The starting design is an antibody Fv directed at a RimJ/RimL family protein N-acetyltransferase from Actinomycetes, and it sits across a largely helical patch of the enzyme.

Target sequence: MIWTVATATGRLVVREQLEPDDEPGLLELFAACDDWFEATTGGPSGPGDVQSLFYALPEGASFEDKRLFTIRDGEKIVGLIDAVLGHPHRTAVAVGLFLVAPSHRGRGVGAAVARVLLDEARESGLDTVTASAHNAWPPGQAFLRTLGFTVGPPAEPSGNRATAAGETPARRATLTLQP

Starting design: VH: QVQLQESGPGLVAPSQSLSITCTVSGFSSKDFPINWVRQPPGKGLEWLGMIIGGGTIHYNSALKSRLSISKDNSKSQVFLKMNSLHTDDTARYYCARFYFLTPQYWGQGTTVTVSS VL: DIVLTQSPASLSASVGETVTITCRASGNIKLFLAWYQQKQGKSPQLLVYYTSDPGDGVPSRFSGSGSGTQYSLKINSLQPDDFGSYYCQHATSSTTFGGGTKLEIK

Here is the predicted structure of the unmutated complex.
């Protein structure tokens, strides 16, 4: 699926599903987001972080329910959203990653895209969105609060993705979607 | 040139452990997933597990209790260990490098026979 | 975990014929399906990835198609060197292979 989103930086395209040709652009996006990677994992991004988009799932989740979205400014990938439908329960969606390139931060791009996708989730009958915000990355916490999420205290990471050495505790954030 | 080579024990007794080393060259093991796959004689391919570039490990759920995968990036080596061997574990064992969810480059494989 | 069901399990065909092998997934695999050829005594070789993209150096007579849960490998104009086993494969946090199809020359 494809959405066109009007933003302060112009019209951006949100596209569902990654393809093999997207890997170079994702490597560039992740390198541009090394500030986030340094803060949350203790080091810069590498190819393994892009690979994790395809291989990582929460326990009990199915690949069929995984949703990967790119945010595009022309041909350039400027953002990425990683979500899993039906987790932790049938009418929920869990957002594992929401990145925006530094060139597009602070201009309402993330919020504009998130609102389009939240509206889609609501129209699909989902009632709950969960996300993680790293304690060491306050901009992520602020972003989620702007969208109406309740951001909880730092907690032990769940699953095997968050127990790697050098990673910081994450906060569970929850949004209830109203029909 | 991308190359993978498996090195294993050849013959192992039942109830013992198996250790296989995958030595890679032509790429950095920190950059690509490395998978372990086996093939019993005359049978199909069975995935055992993988270690991704960042070090996270995924196992075949049916074999998870007996498997251990690790790597040493400084030596360009990936390791497979399997405990409590049965004769059914007789197979050719492969390591393979993935590109975009697809094993693209395979080692030659090493045959492990589990027999008294 | 996704289960891949491959059919037929074996197939006999003559040089010059066109054959089709199918792979059915237990859930939607979103085009993330690959096909491999394995000749007797050799390692598997990539033929097709992402449903229809050819592997490096793979002849155009090998083609893949499909969507959702249903996928196919088509081999046009069989050559003597095409006999062997064929496997479909899907990967996520785990990797699964189809049971294989043995292609024999009549």

Numbering runs sequentially along each chain and follows no antibody scheme. VH Pro33, Met50, Ile52, Phe98 and Leu101 gather around target Tyr55, while VH Phe100 lies against target Glu19, Pro20 and Phe54. VL Tyr49 and Tyr50 meet the same proline, and CDR-L1 reaches target Gln17, Phe63 and Glu64. All structures and outcomes here come from computational prediction, and none has been measured.

## Design 1: VL K30W

One would expect the K30W variant to bind more weakly than the starting design. This CDR-L1 lysine hydrogen-bonds to target Gln17 through its backbone, bonds to the main chain of target Phe63 and Lys66, and rests against Phe63 and Glu64. Tryptophan removes a positive charge near target Arg67, but the complex can no longer be placed reliably, suggesting that the lysine's contacts outweigh any repulsion.

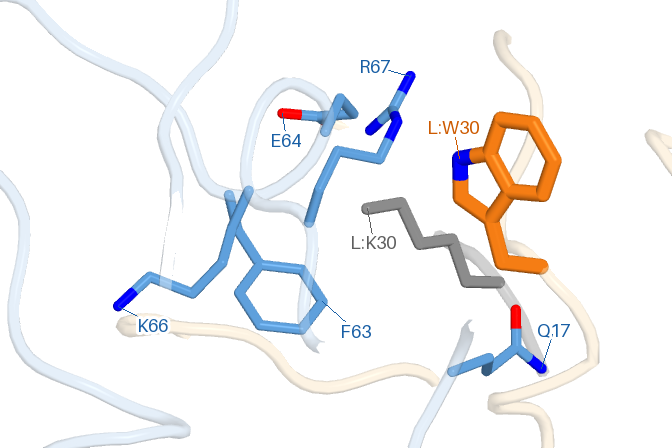
VL K30W, with the old side chain in gray, the new one in orange, and target Gln17, Phe63, Glu64, Lys66 and Arg67 in blue. Each close-up shows one of several predicted models, with close polar atoms joined by dashes; the text follows the consensus of the predictions, so the two can differ.

## Design 2: VL Y50I

The Y50I variant's predicted binding falls far below that of the starting design. In CDR-L2, Tyr50 hydrogen-bonds to target Gln17 and covers Glu19 and Pro20. Isoleucine has neither the hydroxyl nor the flat ring, which may be why no dependable binding mode emerges.

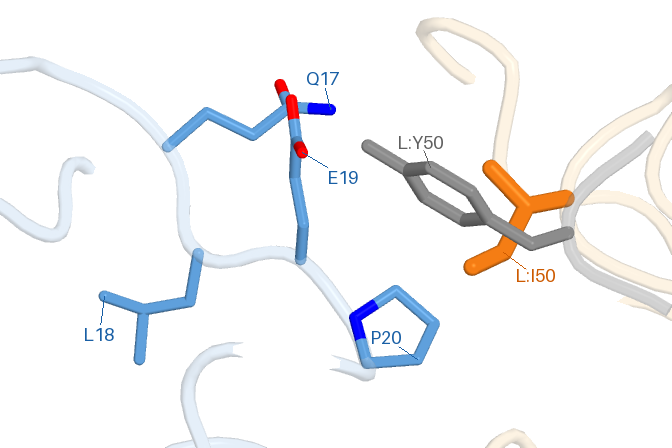
VL Y50I, laid onto the earlier design's pose, beside target Gln17, Glu19 and Pro20.

## Design 3: VH G54N

Set against the starting design, G54N is predicted to be a stronger binder. The CDR-H2 glycine makes no consistent contact, whereas asparagine hydrogen-bonds to target Ser52. That bond seems to outweigh the packing lost between VH Phe98 and target Tyr55, and between VH Phe100 and target Glu19. The mutation is carried forward.

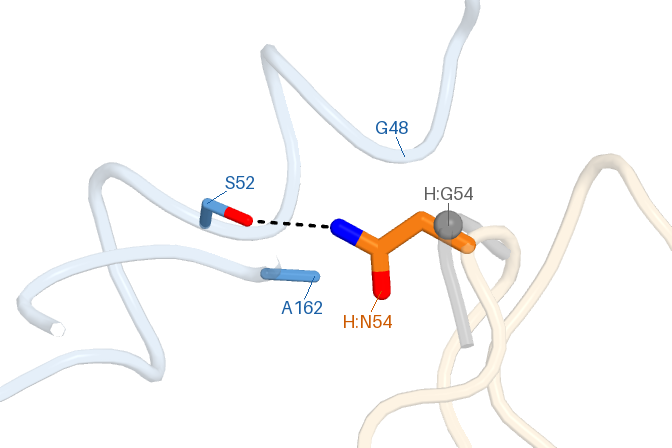
VH G54N with target Gly48, Ser52 and Ala162.

## Design 4: VH H58A

H58A leaves predicted binding about level with the best design so far. This CDR-H2 histidine only grazes target Tyr55, so little appears to be lost when alanine falls out of contact. VH Leu101 picks up packing against target Glu19, without evident benefit, and His58 stays.

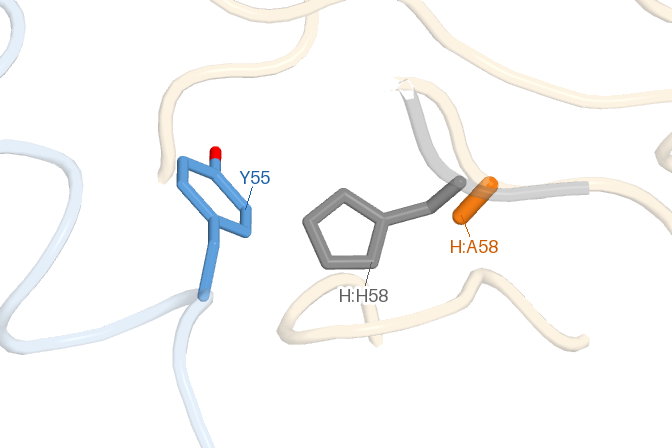
VH H58A beside target Tyr55.

## Design 5: VL K30Y

One would expect K30Y to bind much more weakly than the best design so far. Tyrosine keeps most of the lysine's contacts and adds packing against target Gln17, but loses the hydrogen bond to the backbone of target Lys66. With the tryptophan result, this suggests a preference for a slender, flexible donor over a ring, although the contacts hardly explain so large a drop.

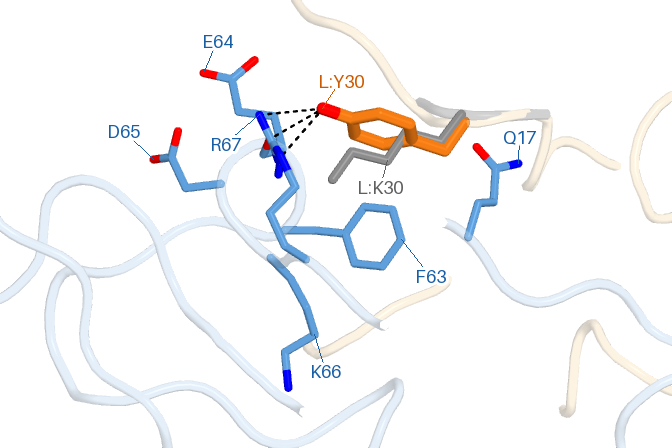
VL K30Y with target Gln17 and the stretch from Phe63 to Arg67.

## Design 6: VH N54F

In modelled binding, N54F badly underperforms the best design so far. Phenylalanine cannot make the asparagine's hydrogen bond to target Ser52, and the Fv's placement becomes uncertain. Since glycine also lacks that bond yet gives a defined complex, hydrophobic bulk is probably part of the trouble.

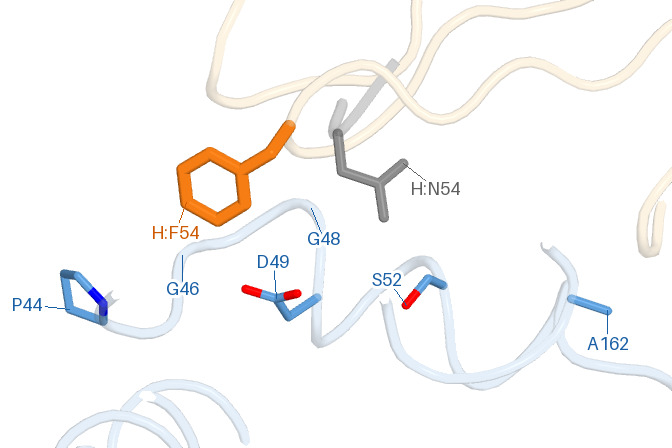
VH N54F near target Gly48, Asp49 and Ser52.

## Design 7: VL Y50D

Against the best design so far, Y50D is computed to be a far weaker binder. No trustworthy structure results, so the reason has to be inferred. Aspartate gives up the ring that covers target Pro20, is probably too short to reach Gln17, and would bring negative charge close to target Glu19.

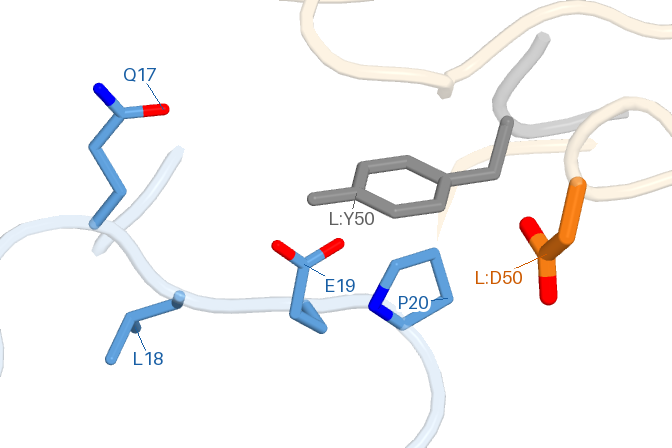
VL Y50D with target Gln17, Leu18, Glu19 and Pro20.

## Design 8: VH F98D

F98D makes the Fv a stronger predicted binder than the best design so far. In CDR-H3, Phe98 by now only brushes target Tyr55, whereas aspartate both packs against it and hydrogen-bonds to it.

The Fv also shifts. VH His58 bonds to the backbone of target Tyr55, and VH Phe100 regains target Glu19 and makes a backbone hydrogen bond to Gln51. Meanwhile VL Lys30 lets go of target Phe63 and Glu64. The gain may owe as much to this reseating as to the aspartate's own bond. F98D is kept alongside G54N.

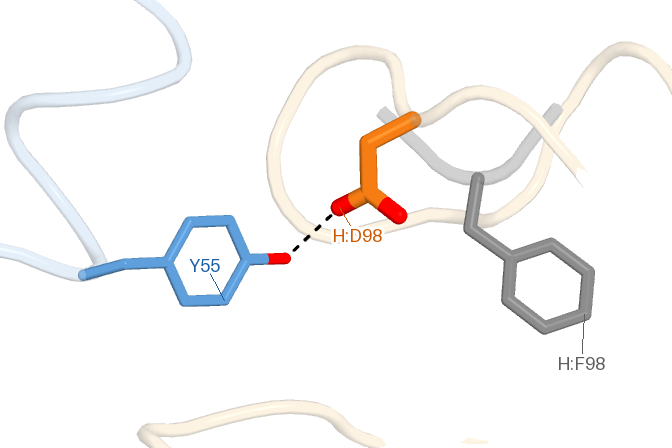
VH F98D beside target Tyr55.

## Design 9: VH F100W

One would expect F100W to bind about as tightly as the best design so far. Tryptophan preserves this CDR-H3 position's contacts with target Glu19, Pro20, Gln51 and Phe54, extends to Leu18, Glu23 and Val50, and hydrogen-bonds to Glu23. Elsewhere, VL Phe32 loses its packing against target Gln17. The site apparently accepts either ring without rewarding the extra contacts, so Phe100 stays.

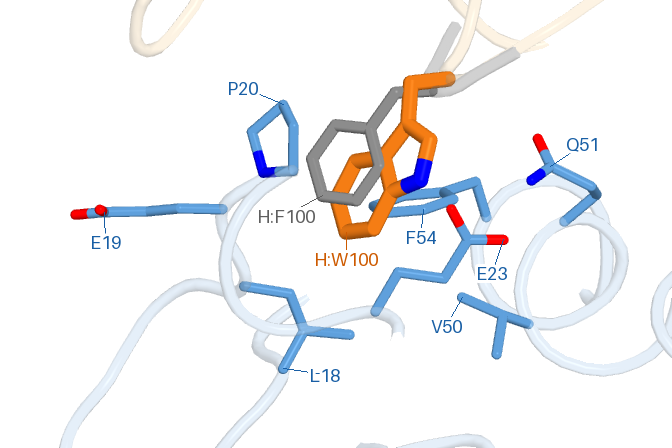
VH F100W among target Glu19, Pro20, Glu23, Gln51 and Phe54.

## Design 10: VH T56D

The T56D variant's predicted binding parallels that of the best design so far. The CDR-H2 threonine skims target Arg161 and Ala162, while aspartate lies against Arg161 and forms a salt bridge. The cost of taking both charges out of water may cancel their attraction, and the mutation is not kept.

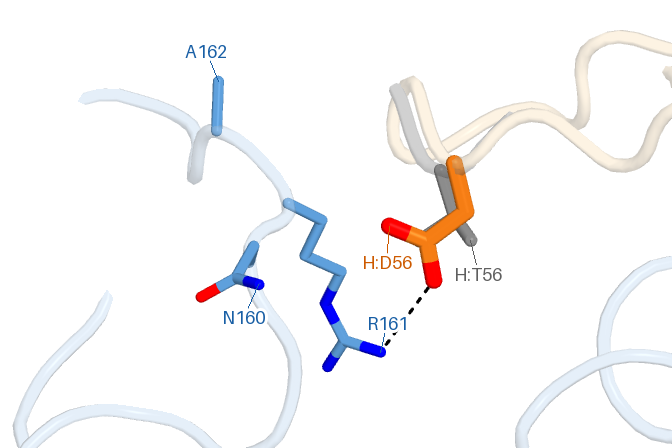
VH T56D with target Asn160, Arg161 and Ala162.

## Design 11: VH T56F

Set against the best design so far, T56F is modelled as a roughly equivalent binder. Like threonine, phenylalanine makes only glancing contact with target Arg161. With polar, acidic and aromatic side chains faring alike, this position looks peripheral, and Thr56 remains.

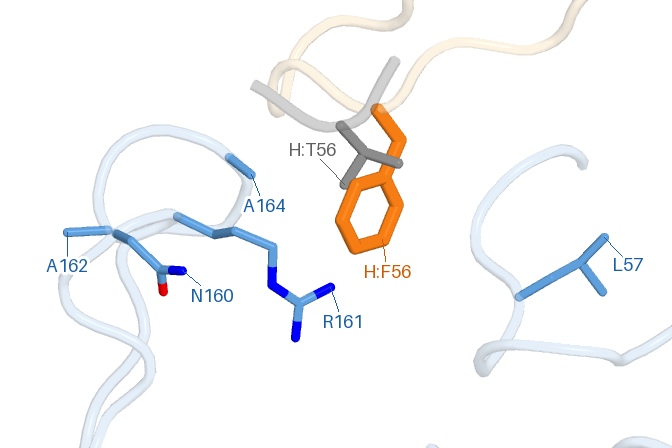
VH T56F near target Leu57, Arg161 and Ala162.

## Design 12: VL Y49E

Y49E leaves the Fv a weaker predicted binder than the best design so far. This framework tyrosine rests on target Pro20, and glutamate finds no lasting contact. The Fv shifts, bringing VL Asn28 onto target Glu64 and giving VH Leu101 a backbone bond to target Tyr55. However, VH Pro33 and Asp98 lose their packing against Tyr55, and VH His58 loses its bond. The ring against the proline thus seems to help seat both domains.

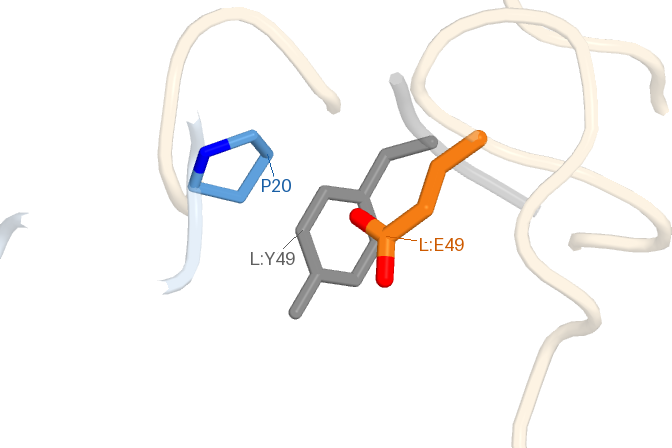
VL Y49E beside target Pro20.

## Design 13: VL Y50W

One would expect Y50W to bind far more weakly than the best design so far. Tryptophan still covers target Glu19 and Pro20 but drops the hydrogen bond to Gln17. Packing is also lost between VL Phe32 and target Gln17 and between VH Asp98 and target Tyr55, though VH Leu101 gains a backbone bond to Tyr55. Together with isoleucine and aspartate, this argues that the site needs tyrosine's particular pairing of ring and hydroxyl.

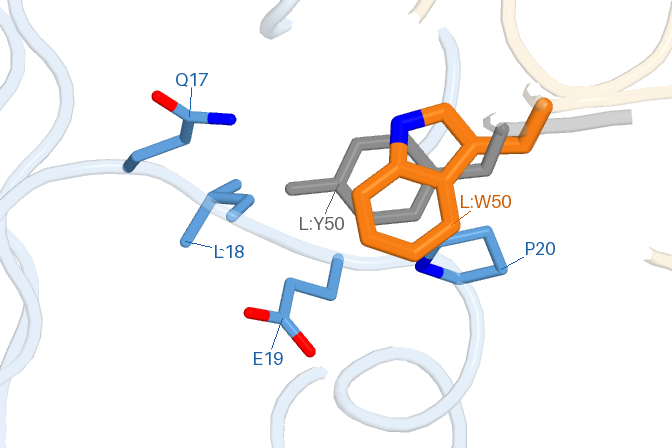
VL Y50W with target Gln17, Leu18, Glu19 and Pro20.

## Design 14: VH D98S

The D98S variant's computed binding roughly matches that of the best design so far. Serine scarcely reaches target Tyr55, and both the aspartate's hydrogen bond and the one from VH His58 disappear. Those bonds therefore look dispensable, and the earlier gain may have come mostly from removing phenylalanine's bulk. Asp98 is retained.

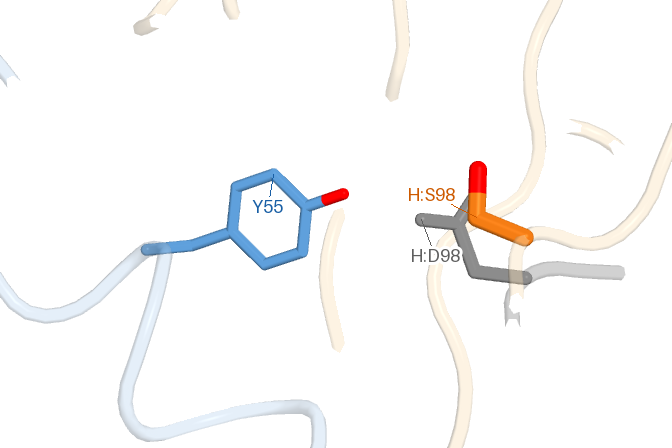
VH D98S beside target Tyr55.

## Design 15: VH D98W

Compared with the best design so far, D98W is predicted to be a weaker binder. Tryptophan packs against target Tyr55 without the aspartate's hydrogen bond. VH Pro33 and His58 lose their hold on that tyrosine, and VH Tyr99 loses its bond to target Glu23. New CDR-L1 bonds to target Phe63 and Glu64 do not compensate, consistent with a large residue here disturbing the fit of VH.

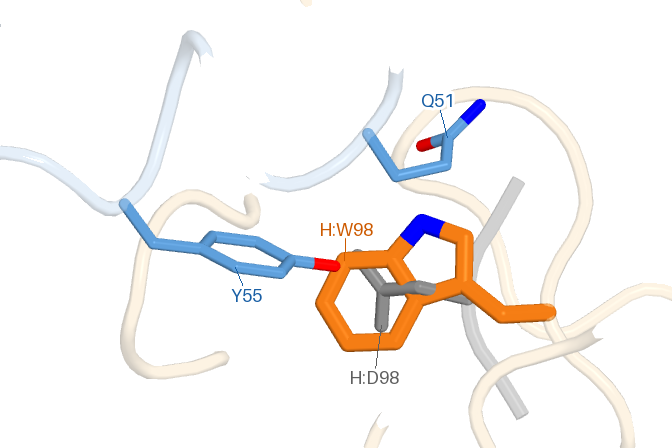
VH D98W with target Gln51 and Tyr55.

## Design 16: VH D98Q

D98Q leaves predicted binding weaker than in the best design so far. Glutamine keeps a hydrogen bond to target Tyr55 but no longer packs against it. As with tryptophan, VH Pro33, His58 and Tyr99 lose contacts while VL Lys30 gains some. Since serine does well without the bond and glutamine does worse with it, small size appears to matter most.

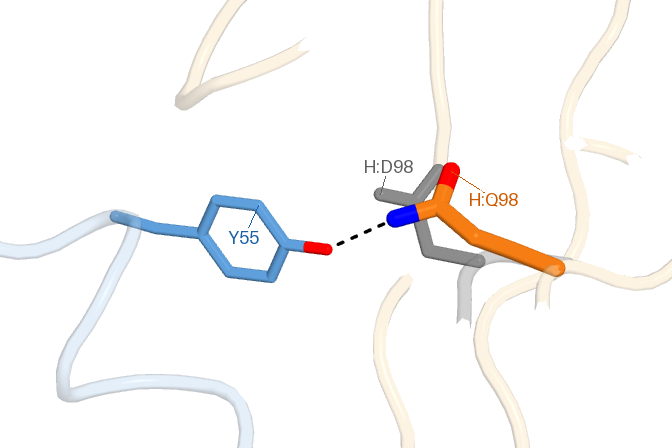
VH D98Q beside target Tyr55.

## Design 17: VH G53H

One would expect G53H to bind more tightly than the best design so far. The CDR-H2 glycine only just meets target Ser52. Histidine lies against target Gly48, Asp49 and Ser52 and hydrogen-bonds to the latter two. Its ring can both donate and accept, which plausibly suits this polar stretch of helix, and the mutation is kept.

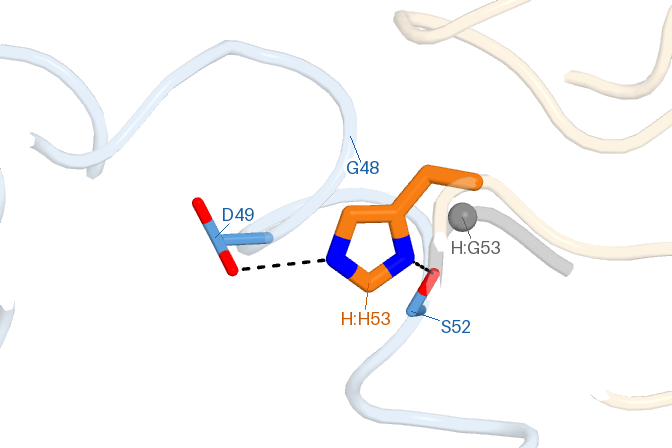
VH G53H with target Gly48, Asp49 and Ser52.

## The resulting design and what the target asks for

The best design overall combines VH G53H, G54N and F98D with an unchanged VL. It is predicted to bind far better than the start, through a confidently modelled interface.

Final design: VH: QVQLQESGPGLVAPSQSLSITCTVSGFSSKDFPINWVRQPPGKGLEWLGMIIHNGTIHYNSALKSRLSISKDNSKSQVFLKMNSLHTDDTARYYCARDYFLTPQYWGQGTTVTVSS VL: DIVLTQSPASLSASVGETVTITCRASGNIKLFLAWYQQKQGKSPQLLVYYTSDPGDGVPSRFSGSGSGTQYSLKINSLQPDDFGSYYCQHATSSTTFGGGTKLEIK

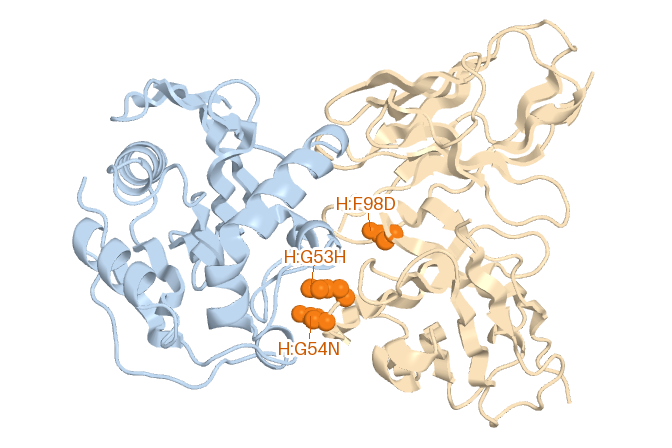
The whole final complex, with the target in pale blue, the binder in pale orange, and the side chains from VH G53H, G54N and F98D as orange spheres.

The predictions favor a binder that holds two neighboring patches. At the first, VH Pro33, Met50, Ile52 and Leu101 give target Tyr55 a hydrophobic surround, and VH position 98 does best with a small polar residue, aspartate or serine, ahead of glutamine or an aromatic. At the second, target Gln17 to Pro20 favors rings: tyrosine at VL 49, tyrosine specifically at VL 50, and phenylalanine or tryptophan at VH 100. Acidic replacements for either tyrosine are best avoided.

Around target Asp49 and Ser52, the predictions favor hydrogen-bonding side chains in CDR-H2, namely histidine at VH 53 and asparagine at VH 54, where phenylalanine is costly. The asparagine's bond to Ser52 is no longer evident in the final complex, so its role there is uncertain. VL 30 is better left as lysine than made aromatic, despite nearby target Arg67. The changes tried at VH 56 and 58 make little difference, and an extra salt bridge or hydrogen bond does not by itself ensure tighter predicted binding.